The target is a bacterial HTH hxlR-type domain-containing protein.

Target sequence: MPVMNWRSNCPLSCALDVLGDKWSLLIVRDLFIHGSRTYSEFSESPEKISTNILAARLKLLTHLQLIKRVKPDSHRRGNAYELTDSGRALEPLLMAYGKWASRNLNQFNPGMTRL

Starting nanobody, numbered sequentially along the chain: QVQLVESGGGLVQAGGSLRLSCAASGFTLSTNNSHWYRQAPGKEREWVAAIYSSGGSTHYADSVKGRFTISRDNAKNTVYLQMNSLKPEDTAVYYCNVVRLLDHWLADEYWGQGTQVTVSA

All structures and outcomes here are computed predictions and may not reflect real binding.

## Variant 1: position 52

The first mutation puts aspartate in place of the binder's Tyr52, a CDR2 residue that packs against the target's Ile33, His34 and Gly35 and hydrogen-bonds to its Arg88. Predicted binding is far worse, so the starting design remains the template, the best design so far. No reliable pose emerges. A short, charged side chain probably cannot cover the same surface.

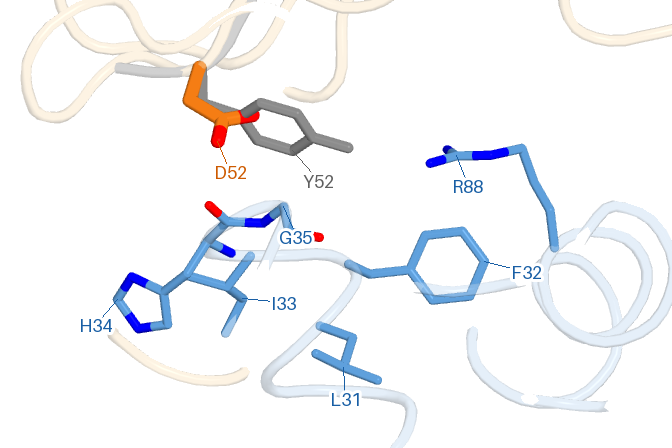
Aspartate in place of Tyr52, overlaid on the template's pose near target Ile33, His34 and Arg88, with the old side chain gray, the new orange and the target blue. These views use one predicted model apiece and draw its polar contacts as dashes; some don't hold up in repeat predictions, and the text doesn't count them.

## Variant 2: position 52

Arginine in place of Tyr52 tests a longer side chain against the same patch. Predicted affinity falls sharply, and the template stands. The pose is again uncertain. Arginine lacks the aromatic ring and might be repelled by the target's Arg88.

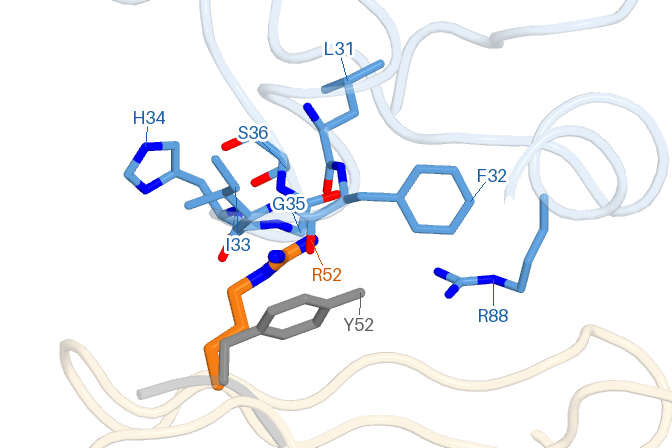
Arginine in place of Tyr52, overlaid near target Ile33, His34 and Arg88.

## Variant 3: position 108

Lysine in place of Asp108 reverses a CDR3 charge that only grazes the target's Met95. The mutation appears unfavorable to modelled binding and is dropped. Lysine grazes the same residue, so the contacts leave the loss unexplained.

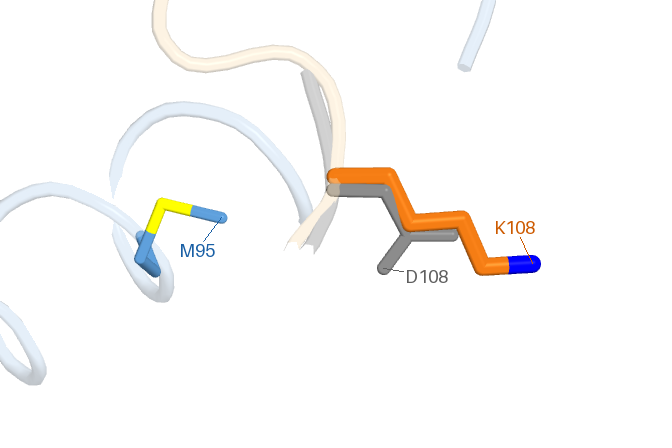
Lysine in place of Asp108, beside target Met95.

## Variant 4: position 101

Phenylalanine goes in place of Leu101, which rests against the target's Ile33 from CDR3. This counts as a predicted loss, and leucine stays. The ring still meets Ile33 but finds no new partner, so its bulk may simply be awkward here.

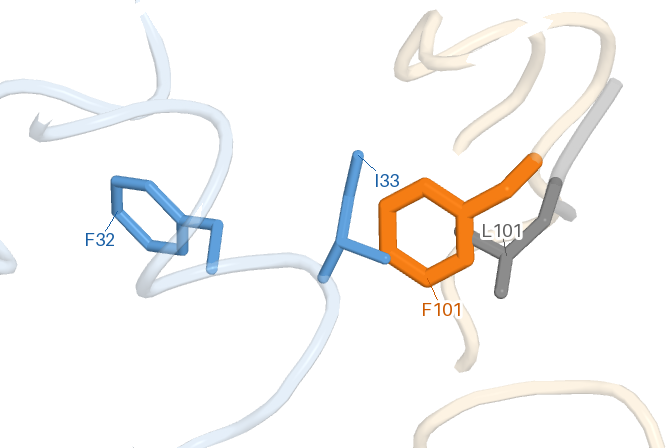
Phenylalanine in place of Leu101, near target Phe32 and Ile33.

## Variant 5: positions 102 and 106

This variant has threonine in place of Leu102 and methionine in place of Leu106, both in CDR3. Leu102 packs against the target's loop residue Thr113, and Leu106 against its helical Phe32, Ile33 and Met95. Predicted affinity drops, and neither mutation is kept. Methionine retains those partners and adds Leu94, while threonine hardly reaches Thr113. The pair alone cannot show which is responsible.

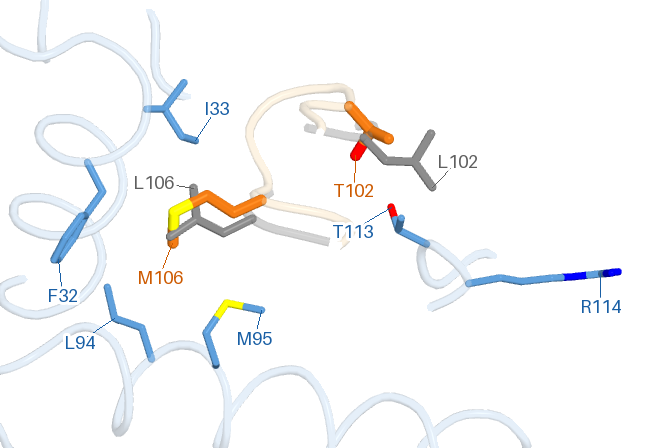
Threonine in place of Leu102 and methionine in place of Leu106, near target Thr113, Phe32 and Met95.

## Variant 6: position 102

Threonine in place of Leu102 now alters the Thr113 contact by itself. It appears to weaken predicted binding and is discarded. Threonine again only brushes Thr113, and the binder's His59 loses its packing against the target's Ser36. The shorter side chain probably lacks reach, which could also account for the previous result.

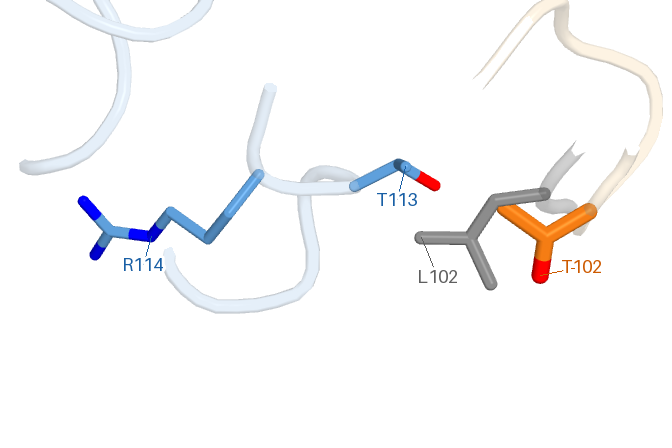
Threonine in place of Leu102, near target Thr113 and Arg114.

## Variant 7: position 99

Histidine goes in place of Val99, a CDR3 residue in marginal contact with the target's Glu91. The prediction is a setback for binding, so valine stays. Histidine does gain a hydrogen bond to Glu91, but that may not repay the cost of accommodating a larger, polar group.

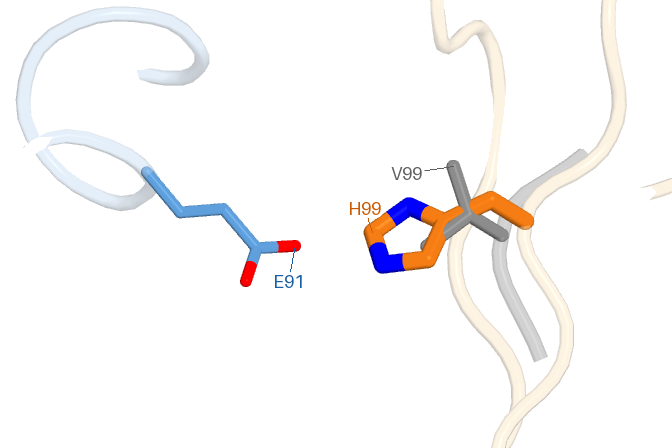
Histidine in place of Val99, beside target Glu91.

## Variant 8: positions 52 and 107

Arginine in place of Tyr52 is combined with serine in place of Ala107. The tyrosine covers the target's Ile33 to Gly35, while the CDR3 alanine lightly touches its Met95 and Leu115. Predicted affinity falls steeply, and both are dropped. No dependable pose is found. Arginine alone did likewise, so serine's effect is unknown.

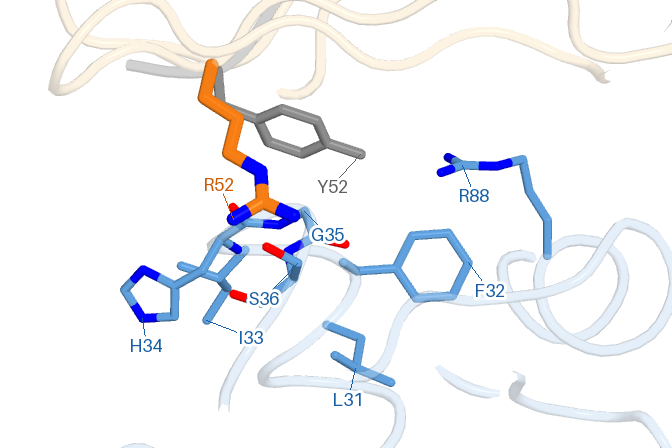
Arginine in place of Tyr52, overlaid near target Ile33, Gly35 and Arg88.

## Variant 9: position 102

Lysine in place of Leu102 offers another partner for the target's Thr113. The mutation seems inconsequential for predicted binding, and the template keeps leucine. Lysine preserves the packing, probably through its long hydrocarbon stem. Together with the threonine result, this suggests that reach matters more than charge here.

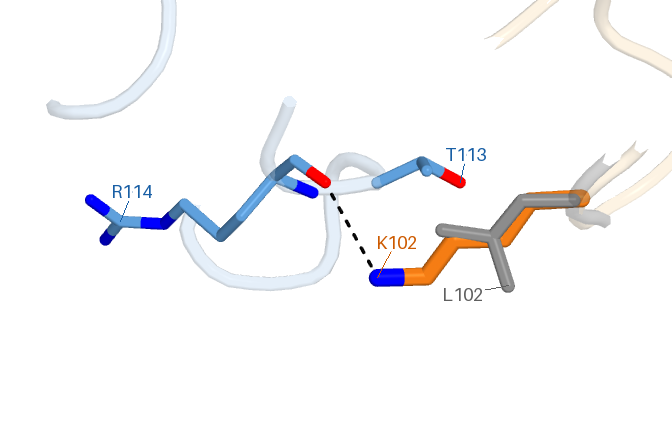
Lysine in place of Leu102, near target Thr113 and Arg114.

## Variant 10: position 105

Glutamine goes in place of Trp105, whose ring in CDR3 lies against the target's Arg29, Leu94, Gly98 and Leu115. This is a predicted gain, and the variant becomes the template. Glutamine still packs against Leu115 and adds a hydrogen bond to the backbone of Leu94. A slim amide able to reach the backbone may suit this site better than a bulky ring.

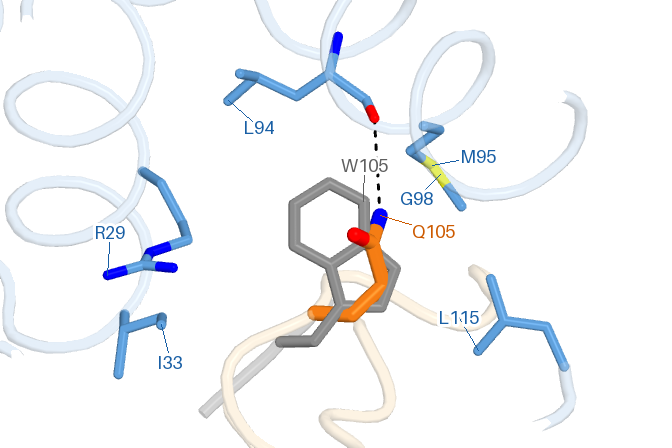
Glutamine in place of Trp105, near target Leu94, Gly98 and Leu115.

## Variant 11: position 106

Asparagine goes in place of Leu106, which in the new template packs against the target's Phe32. Predicted affinity drops sharply, and leucine stays. The complex cannot be modelled with confidence. A polar amide is probably a poor match for this hydrophobic surface.

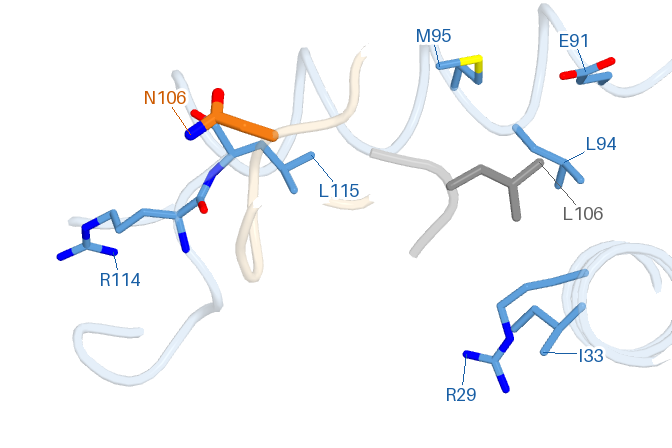
Asparagine in place of Leu106, overlaid near target Ile33, Leu94 and Met95.

## Variant 12: position 52

Aspartate in place of Tyr52 returns in the new template, where tyrosine packs against the target's Ile33, His34 and Gly35 without bonding to Arg88. It appears strongly unfavorable to predicted binding and is rejected. The pose is once more unreliable. Tyrosine's value therefore probably lies more in its packing than in that hydrogen bond.

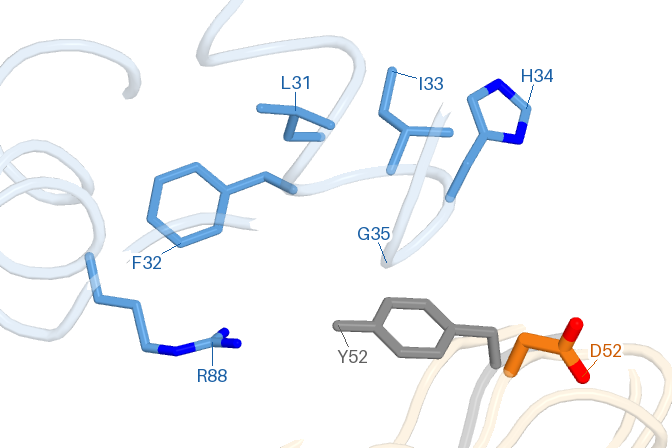
Aspartate in place of Tyr52, overlaid near target Ile33, His34 and Gly35.

## Variant 13: positions 52 and 103

Here leucine goes in place of Tyr52, and serine in place of Asp103. The tyrosine lies on the target's Ile33 to Gly35, and the CDR3 aspartate packs against and hydrogen-bonds to its Thr113. The pair is a large predicted loss and is discarded. No trustworthy pose results. Losing the ring fits the earlier results, but serine may share the blame.

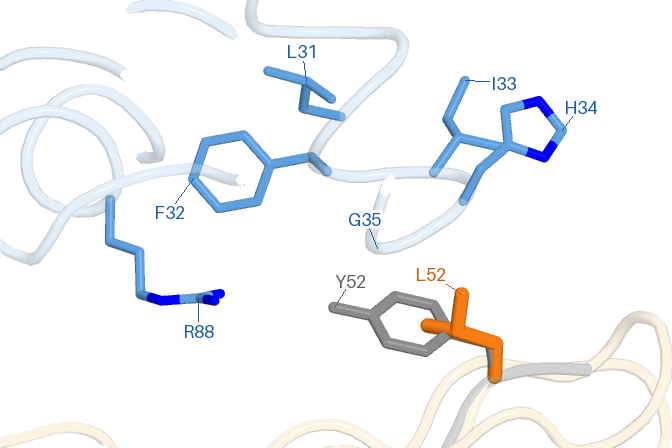
Leucine in place of Tyr52, overlaid near target Ile33, His34 and Gly35.

## Variant 14: position 106

Alanine in place of Leu106 trims the side chain facing the target's Phe32. Predicted affinity declines, though less than with asparagine, and the template stands. Alanine still touches Phe32, as the binder's Val99 now does. However, binder His59 loses its hydrogen bond to target Glu82, and binder Glu109 its packing on target Met95. Leucine's bulk may help seat the whole interface.

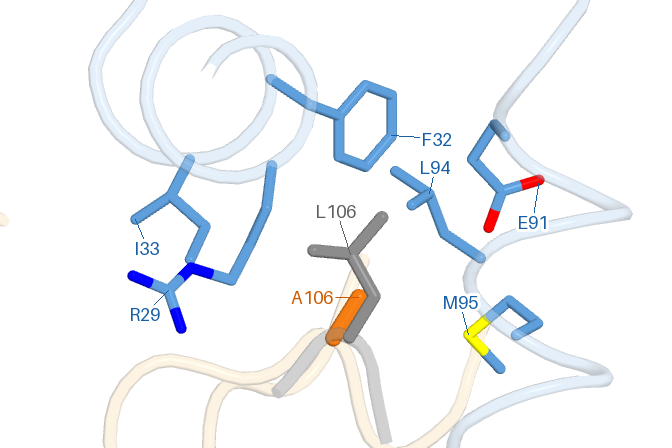
Alanine in place of Leu106, near target Phe32, Leu94 and Met95.

## Variant 15: position 104

Tyrosine goes in place of His104, a CDR3 residue lying against the target's Arg29, Ile33 and Pro46. The mutation appears favorable to predicted binding and joins Gln105 in the template. The partners are unchanged, so the reason is uncertain, though a larger aromatic ring may cover them more fully.

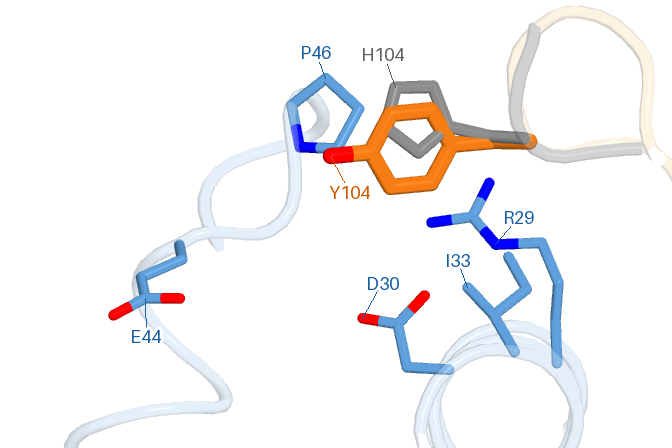
Tyrosine in place of His104, near target Arg29, Ile33 and Pro46.

## Variant 16: positions 59 and 101

This variant has leucine in place of His59 and valine in place of Leu101. The CDR2 histidine packs against the target's Gly35, Ser36, Arg76 and Glu82 and hydrogen-bonds to Ser36, while Leu101 touches its Ile33. The pair is a predicted gain, and both are kept. Leu59 retains only Gly35 and Glu82, and Val101 still meets Ile33. These contacts do not explain the gain, and neither mutation can be credited alone.

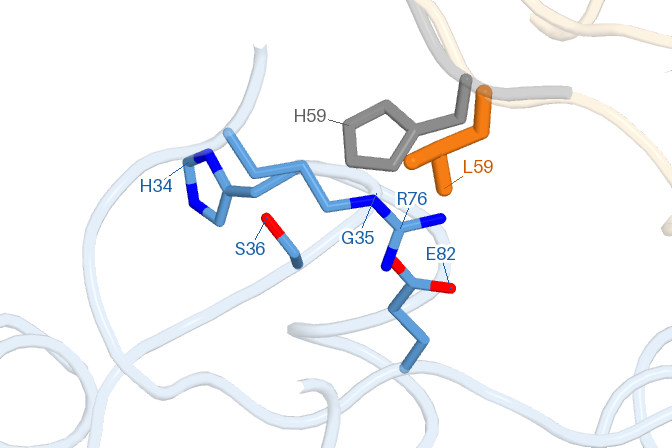
Leucine in place of His59, near target Gly35, Ser36 and Glu82.

## What the predictions favor

The best design carries Leu59, Val101, Tyr104 and Gln105. It has a confidently modelled interface and far better predicted binding than the start.

Final sequence: QVQLVESGGGLVQAGGSLRLSCAASGFTLSTNNSHWYRQAPGKEREWVAAIYSSGGSTLYADSVKGRFTISRDNAKNTVYLQMNSLKPEDTAVYYCNVVRVLDYQLADEYWGQGTQVTVSA

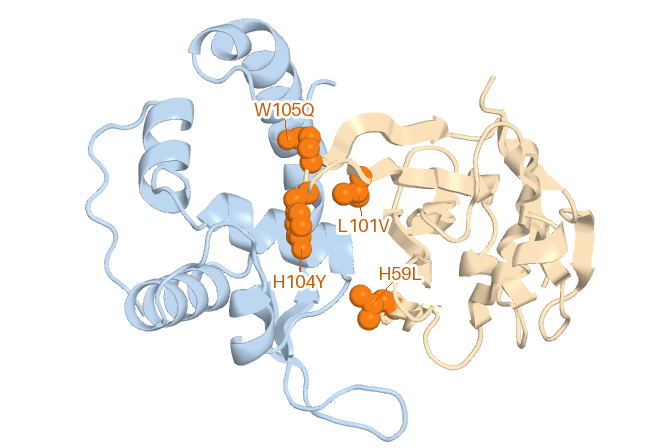
The final complex, with the target pale blue, the binder pale orange and side chains that differ from the start as orange spheres.

The predictions favor a binder that covers the target's Phe32 to Gly35 with aromatic and hydrophobic side chains. Binder Tyr52 and Leu106 carry this contact and are best retained. In CDR3, the target appears to prefer tyrosine at 104 against its Arg29, Ile33 and Pro46, and glutamine at 105 to bond with its Leu94 backbone. Its Thr113 suits leucine or lysine at binder position 102, alongside the hydrogen-bonding Asp103. Leu59 and Val101 are favored as a pair.

The predictions argue most strongly against charge at binder position 52 and a polar amide at 106. They also disfavor short side chains at 102 or 106, phenylalanine at 101, histidine at 99 and lysine at 108.